The target, a PRC-barrel domain-containing protein from Paenibacillus, has this sequence: MKLLELIGLPVFDIGTGKQVSKVKDICITPDWKITHLQLVSRVRKQDMLIRWEDVTACGDDAVMITSGEAVQMKESASLERAFLSGEAALKGLPVMTSEGSQLGWVADVYFQPNMGNQITGLEISDGLLADLLEGRRQIEGMSRLTWGTDVIVVEESGGASAQSN

The starting design, a 72-residue minibinder, has this sequence: MSEERLLEVLEELEEEYGPFLEGIREQEIEEVEYLYRIYGDEDEMSDEEWVEAVRDDFEAFVAAQRRRLARQ

The two are predicted to dock like this:
């Protein structure tokens, strides 16, 4: 599943069946773990957040949560790291090799909704035309990736880990 | 909010930020899509109550894109 598929999905309390909000963004750590969903807030200057462990399912049409009472309201502040927003927003971030070659930009992020909170890969765009003609590149696994403020650095390949896998 | 009202707000934002947006059209198109997903057809508040939320989000998007370009 990709993170863009979550954006704008309705969020339901599984116990009451009532819609709580919609998904607005996804909060992620520098070590590529999902921590929270940011939800659309009806209260100005407050962020509406739900912890990832309180999400019970991500379906094609909805996100299910344990309870609407698990929602946290926090005073809005600058996000540091999220998928769509913040100073180091992941979507659209350039992806560079350690030698300074640009591979493209983050188009989307892979995850497994029922298999913990770990991000599993990146989808890389090289522009609309290149994507149509050649498709998008995928990076599987996060171990060689560093999420910087300005770029993602792909660590490789040199003599240290000469794996031609 | 109605999609017609959202379009009007987005047209106003296009005029306010126009020259800058020309350099980031792919990113702008995606941001507009997200705003339609999030705020389009929202029923529980009046259109005018949502206008400020849309403007706040779009201005935050612009600010983030400016910071990103300034660091190149």

The site on the target combines a basic patch (Lys22, Lys24, Arg42, Arg44), hydrophobic side chains (Leu4, Ile7, Val40, Leu84, Trp105, Leu128) and exposed backbone from Gly86 to Gly92. The binder meets it with its second and third helices and the loop between them. All structures and binding effects here are computed, and only experiments could confirm them. Each round starts from the best design so far.

## Round 1: positions 27, 34 and 45

With leucine in place of Gln27, asparagine in place of Tyr34 and leucine in place of Met45, the design is a poorer predicted binder. Asn34 keeps the tyrosine's contact with target Leu84 but not with Leu4, a possible cost of its smaller size. Leu27 only grazes target Gly92 and Trp105, while Leu45 rests on target Arg42 as methionine did.

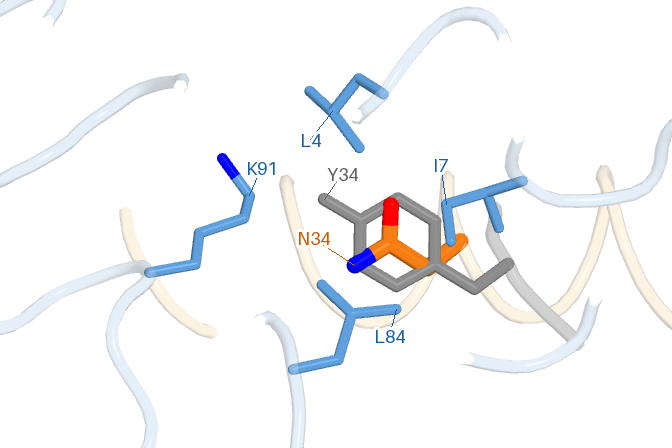
Asparagine (orange) in place of binder Tyr34 (gray), with target Leu4, Ile7, Leu84 and Lys91 (blue). In every panel, a dashed line is a polar contact in that particular model; the text goes by what most predictions agree on, which may be fewer bonds.

## Round 2: positions 30 and 64

Aspartate in place of Glu30 and asparagine in place of Ala64 give a better predicted binder. The shorter acid loses the salt bridge to target Lys91, but Asn64 hydrogen-bonds to the backbone of target Gly86, which alanine's methyl group cannot do. That bond may outweigh the loss. Both substitutions are carried forward.

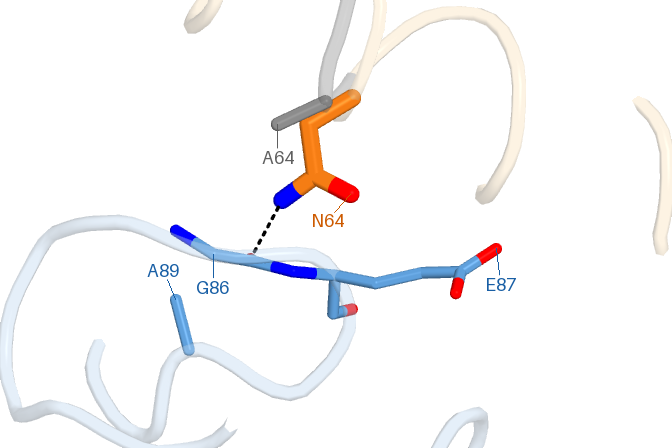
Asparagine in place of Ala64, with target Gly86, Glu87 and Ala89.

## Round 3: positions 27 and 44

Leucine in place of both Gln27 and Glu44 makes the design much less likely to bind, by the model, and no reliable complex emerges. Gln27 had come to lie against target Trp105, and Glu44 formed a salt bridge with target Arg42. Leucine cannot pair with that charge, which may contribute.

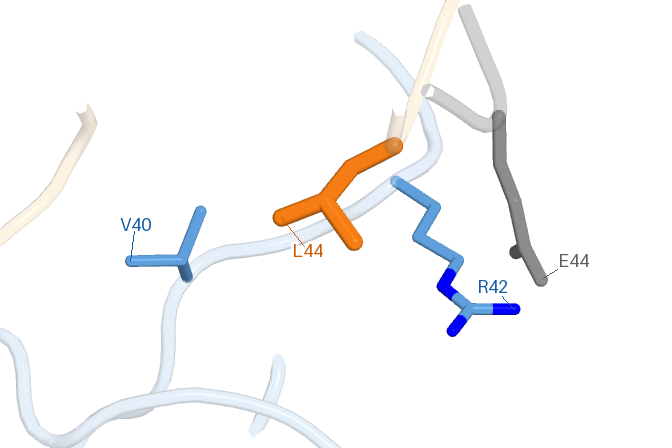
Leucine in place of Glu44, with target Val40 and Arg42.

## Round 4: positions 27 and 58

A variant with leucine in place of Gln27 and histidine in place of Phe58 is a much poorer predicted binder, with no dependable placement. Phe58 had no lasting target contact, so the interface says little about why. Histidine might disturb the binder's own packing.

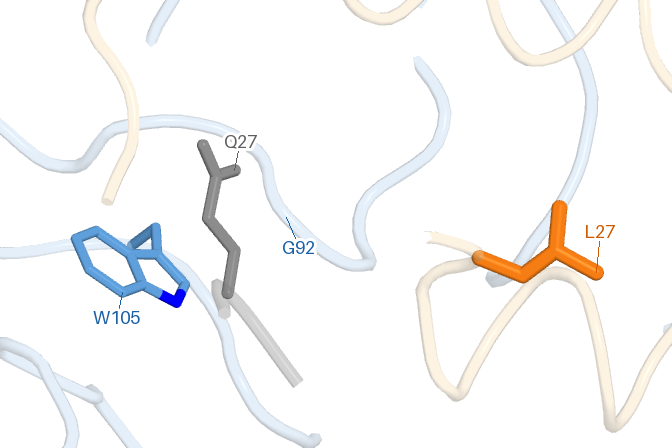
Leucine in place of Gln27, laid onto the earlier pose, with target Gly92 and Trp105.

## Round 5: positions 23, 34 and 38

Glutamine in place of Gly23, asparagine in place of Tyr34 and valine in place of Ile38 leave the design less likely to bind, by the model. Ile38 spanned target Ile7, Lys24 and Val40; valine, one carbon smaller, reaches only Lys24. Asn34 again misses target Leu4, and position 23 stays clear of the target. Thinner hydrophobic packing is a plausible cause.

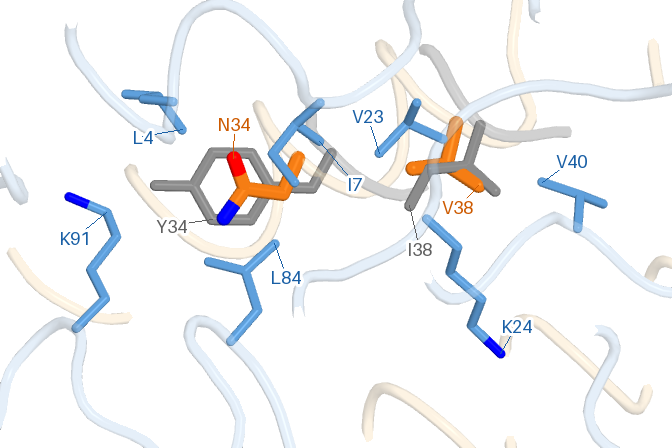
Valine in place of Ile38 and asparagine in place of Tyr34, with target residues including Leu4, Ile7, Lys24 and Val40.

## Round 6: positions 27 and 42

Glutamate in place of Gln27, with glutamine in place of Glu42, yields a poorer predicted binder. Residue 27 leaves target Trp105 for Leu128 and brings a negative charge near target Asp131, which may be unfavorable. Binder Glu28 also loses its salt bridge to target Arg136. Position 42 makes only glancing contact before and after.

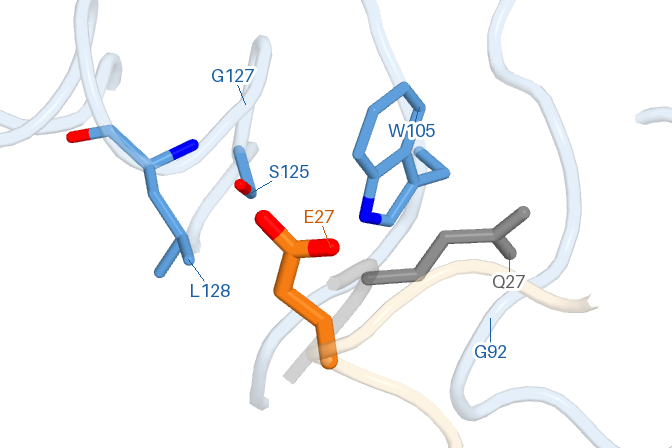
Glutamate in place of Gln27, with target residues including Trp105 and Leu128.

## Round 7: positions 34 and 44

With asparagine in place of Tyr34 and tyrosine in place of Glu44, the design is less likely to bind, by the model. Residue 34 trades target Leu4 and Leu84 for Ile7. Tyr44 lies against target Arg42 but cannot keep the salt bridge, suggesting that an acid suits this position better.

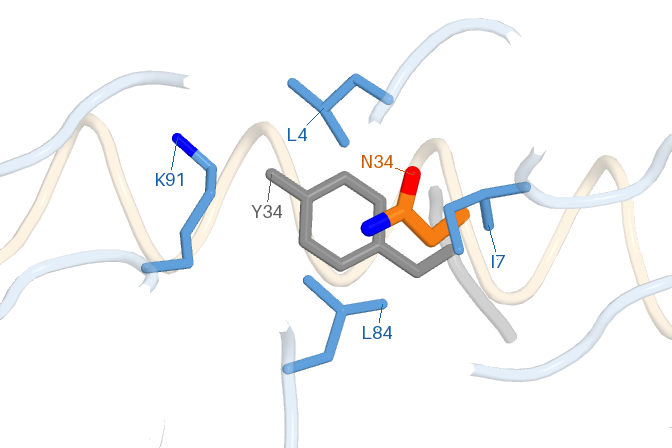
Asparagine in place of Tyr34, with target Leu4, Ile7, Leu84 and Lys91.

## Round 8: positions 27 and 40

Leucine in place of Gln27 and alanine in place of Gly40 produce a better predicted binder, and both are kept. Leu27 sits against target Trp105, a suitable nonpolar partner, though the backbone hydrogen bond there is lost. Ala40 retains its backbone bond to target Lys22, and binder Arg37 regains one, perhaps because alanine stiffens the loop. Leu27's earlier setbacks may therefore reflect the substitutions that accompanied it.

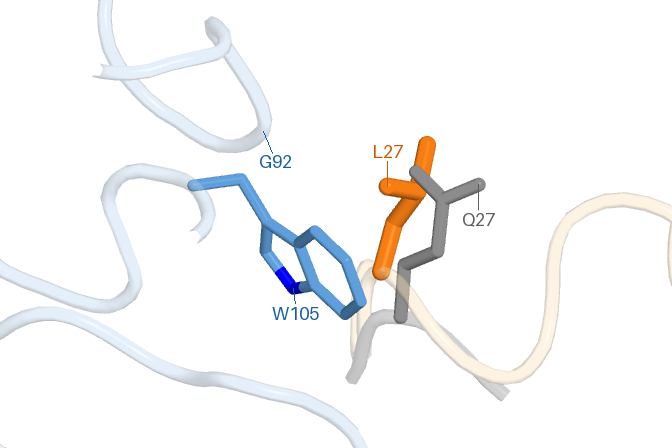
Leucine in place of Gln27, with target Gly92 and Trp105.

## Round 9: positions 28, 34 and 42

Tyrosine in place of Glu28, histidine in place of Tyr34 and glycine in place of Glu42 make a much poorer predicted binder. Glu28 touched target Leu128, bonded through its backbone to Lys91 and paired with Arg136; Tyr28 does none of this. His34 preserves the packing on target Leu4 and Leu84, and Gly42 gives up only faint contacts, so position 28 is the likeliest source.

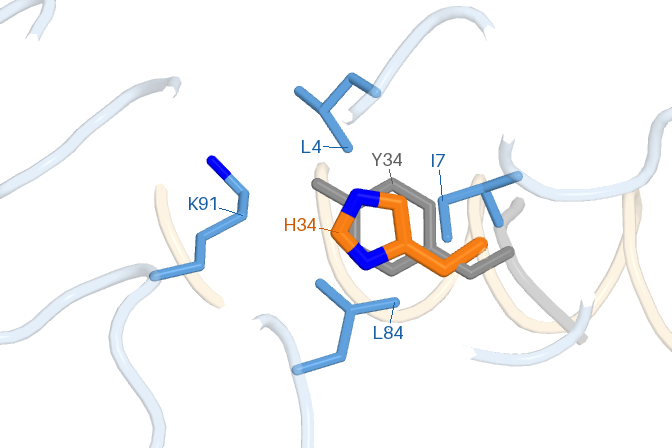
Histidine in place of Tyr34, with target Leu4, Ile7, Leu84 and Lys91.

## Round 10: positions 28 and 38

Given tyrosine in place of Glu28 and valine in place of Ile38, the design is far less likely to bind, by the model. Tyr28 again finds no steady partner, and Val38 again falls short of target Ile7 and Val40. Weakening both regions together probably explains the drop.

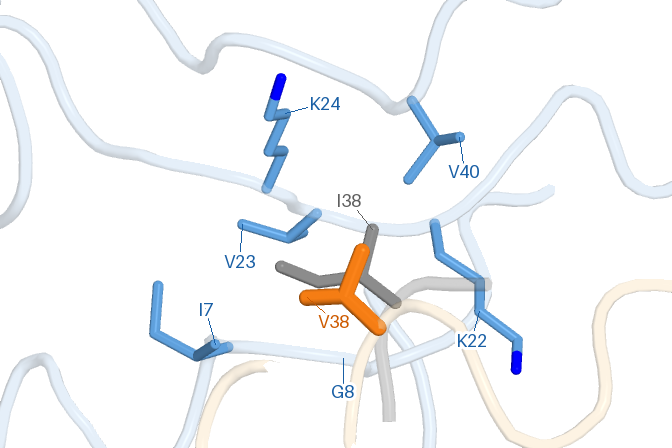
Valine in place of Ile38, with target residues including Ile7, Lys24 and Val40.

## Round 11: positions 27 and 52

Phenylalanine in place of Leu27 and tyrosine in place of Glu52 give a poorer predicted binder. The ring meets target Trp105 as leucine did, adding no new partner. Tyr52 touches target Arg44 but forfeits the salt bridge, again suggesting that packing does not make up for charge beside these arginines.

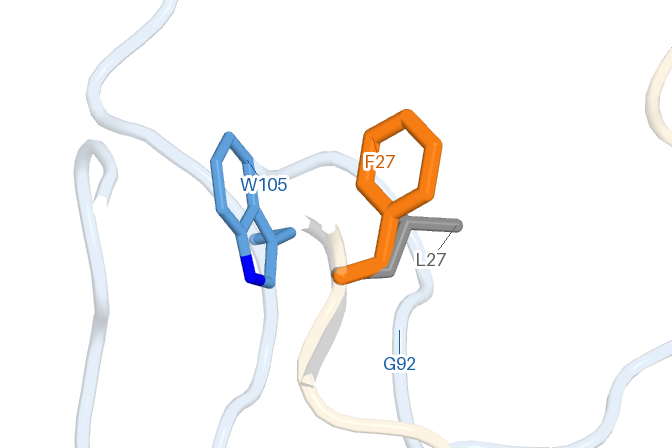
Phenylalanine in place of Leu27, with target Gly92 and Trp105.

## Round 12: positions 34, 38 and 64

The combination of leucine in place of Tyr34, aspartate in place of Ile38 and histidine in place of Asn64 is much less likely to bind, by the model, and its position is uncertain. Aspartate would put a charge beside the target's nonpolar Ile7 and Val40. The tyrosine's packing and the asparagine's bond to target Gly86 are also at risk.

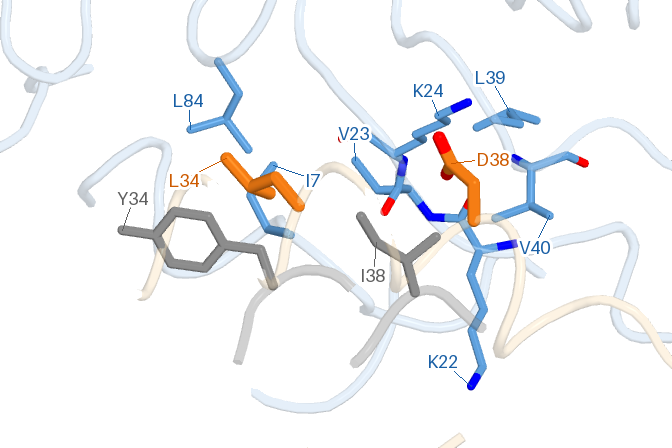
Aspartate in place of Ile38 and leucine in place of Tyr34, laid onto the earlier pose, with target residues including Ile7, Val40 and Leu84.

## Round 13: positions 26 and 28

Methionine in place of Glu26 and aspartate in place of Glu28 result in a much poorer predicted binder that cannot be placed reliably. Glu26 lay against target Trp105, bonding through its backbone. Asp28 keeps its charge but may be too short to reach target Arg136 while remaining near the like-charged Asp131.

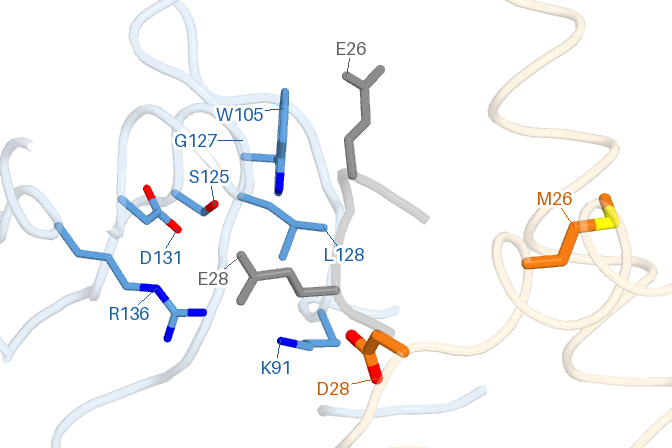
Aspartate in place of Glu28 and methionine in place of Glu26, laid onto the earlier pose, with target residues including Trp105, Asp131 and Arg136.

## Round 14: positions 42 and 68

With isoleucine in place of Glu42 and lysine in place of Arg68, the design is far less likely to bind, by the model. Arg68 bonded to the backbone of target Glu87 and Ala89, whereas lysine bonds to that of Lys91 instead. Arginine's broad guanidinium group probably bridges backbone carbonyls better than an amine does. Ile42 merely brushes target Val40.

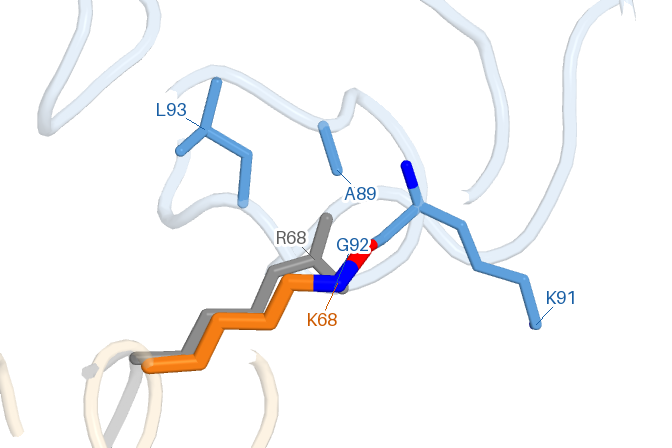
Lysine in place of Arg68, the old binder laid onto the new pose, with target Ala89, Lys91, Gly92 and Leu93.

## Round 15: positions 34, 38 and 57

Isoleucine in place of Tyr34, serine in place of Ile38 and asparagine in place of Asp57 make a much poorer predicted binder, without a credible complex. Serine offers little surface to target Ile7 and Val40, and neutral Asn57 cannot keep the salt bridge to target Lys24. The aromatic ring beside target Leu4 goes too, so no single cause stands out.

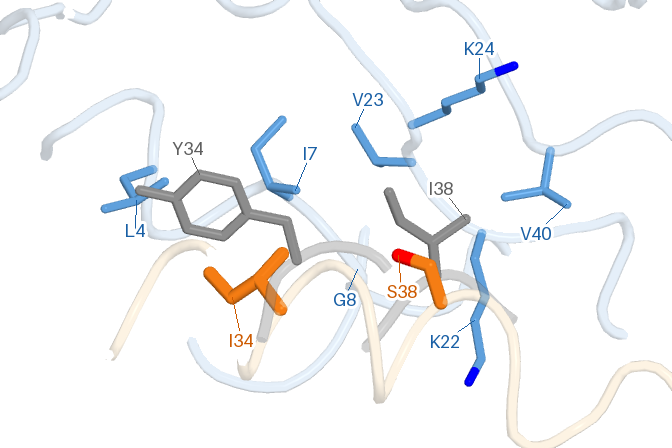
Serine in place of Ile38 and isoleucine in place of Tyr34, with target residues including Leu4, Ile7, Lys24 and Val40.

## Round 16: positions 38 and 40

Alanine in place of Ile38 and methionine in place of Ala40 leave the design much less likely to bind, by the model, with no settled arrangement. Alanine presumably underfills the space between target Ile7 and Val40, while methionine may crowd the loop where its backbone bonds to target Lys22.

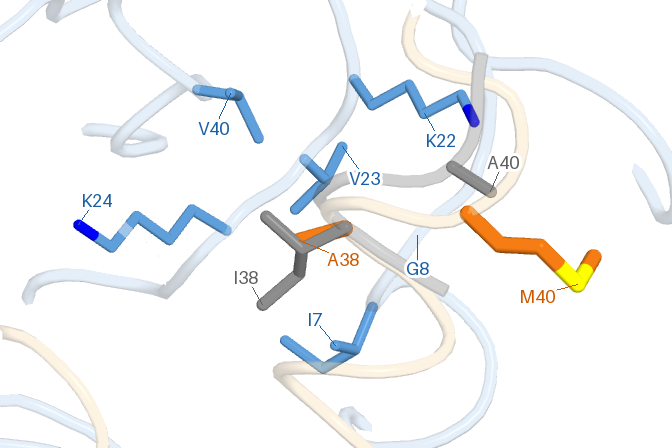
Alanine in place of Ile38 and methionine in place of Ala40, with target residues including Ile7, Lys22 and Val40.

## Round 17: positions 26, 29 and 68

A design with methionine in place of Glu26, valine in place of Ile29 and lysine in place of Arg68 is a much poorer predicted binder, again of uncertain placement. Ile29 rested on target Lys91 and Gly92, which valine may struggle to reach. The other substitutions have each accompanied a large drop already and could also contribute.

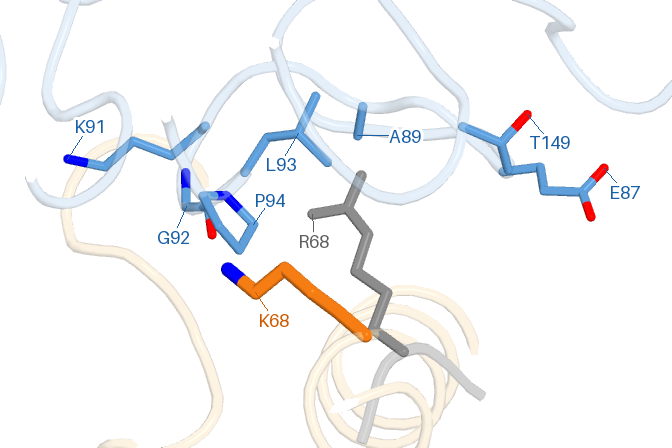
Lysine in place of Arg68, laid onto the earlier pose, with target residues including Glu87, Ala89 and Lys91.

## Round 18: positions 26 and 38

Glutamine in place of Glu26 and proline in place of Ile38 make the design far less likely to bind, by the model. Gln26 leaves target Trp105 and only skims Gly127 and Leu128. Pro38 touches target Ile7, Gly8, Val23 and Lys24 but loses Val40. Proline may also distort the helix, consistent with binder Arg37 losing its backbone bond to target Lys22.

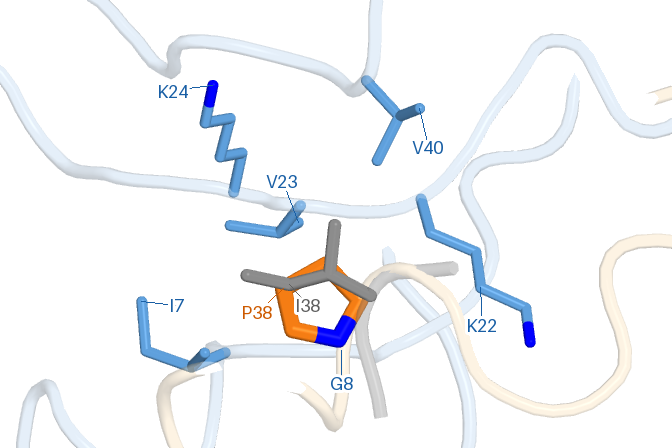
Proline in place of Ile38, with target residues including Ile7, Gly8, Val23, Lys24 and Val40.

## Round 19: positions 34, 60 and 71

Asparagine in place of Tyr34, glutamate in place of Ala60 and leucine in place of Arg71 give a better predicted binder, and all are kept. Unlike alanine, Glu60 reaches the target, lying against Ser85 and hydrogen-bonding to the Gly86 backbone. Asn34 moves from target Leu4 and Leu84 to Ile7, and Leu71 still touches target Asp150 without the salt bridge. Binder Glu28 loses its pairing with target Arg136, now held by binder Glu26, which also bonds to target Ser125. Since Asn34 previously appeared only in poorer predicted binders, Glu60 is a plausible source of the gain, though it is not tested alone.

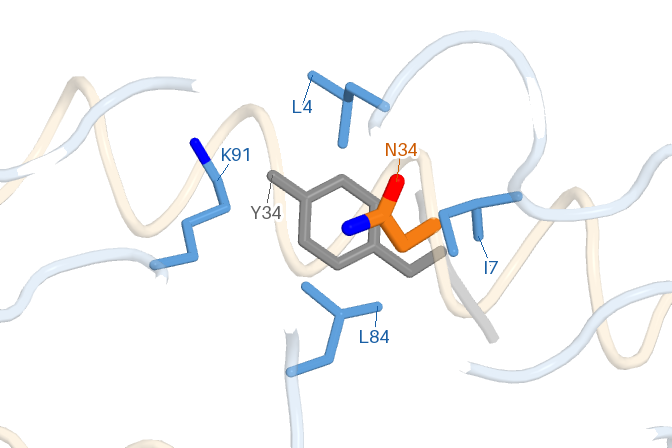
Asparagine in place of Tyr34, with target Leu4, Ile7, Leu84 and Lys91.

## What the predictions favor

The best design overall comes from round 19. It is a far better predicted binder than the start, with a confidently modelled interface.

Its sequence is: MSEERLLEVLEELEEEYGPFLEGIRELEIDEVENLYRIYADEDEMSDEEWVEAVRDDFEEFVANQRRRLALQ

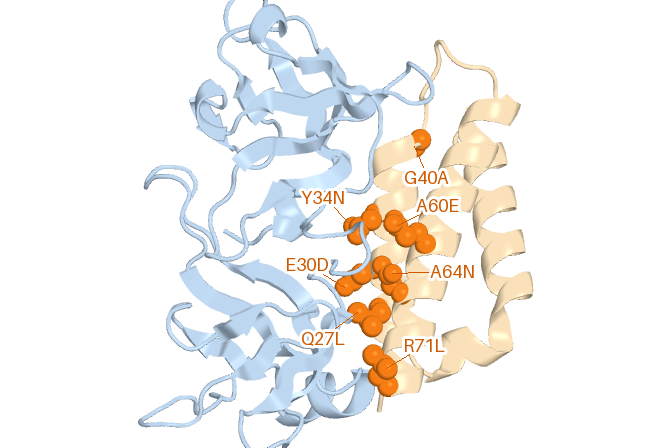
The final complex, with the target pale blue, the binder pale orange and side chains that differ from the start as orange spheres.

Because the substitutions are always tested in groups, preferences at single positions are inferences. The predictions favor isoleucine at binder position 38, against target Ile7 and Lys24; every variant with a smaller, polar or proline residue there fares worse. Leucine at 27 suits target Trp105, and alanine at 40 suits the loop beside target Lys22. Position 34 is less settled, since the design can improve without its aromatic ring.

The target's basic residues appear to want acids: binder Glu42 and Glu44 near Lys22 and Arg42, Glu52 at Arg44, Asp57 at Lys24, Asp30 at Lys91, and a full-length glutamate at 26 or 28 reaching Arg136. The exposed target backbone from Gly86 to Gly92 favors hydrogen-bonding side chains, supplied by binder Glu60, Asn64, Arg67 and Arg68.

The predictions argue against shrinking Ile38, replacing Arg68 with lysine, altering Glu26 or Glu28, adding an acid at 27 near target Asp131, and trading the acids at 44 and 52 for uncharged bulk.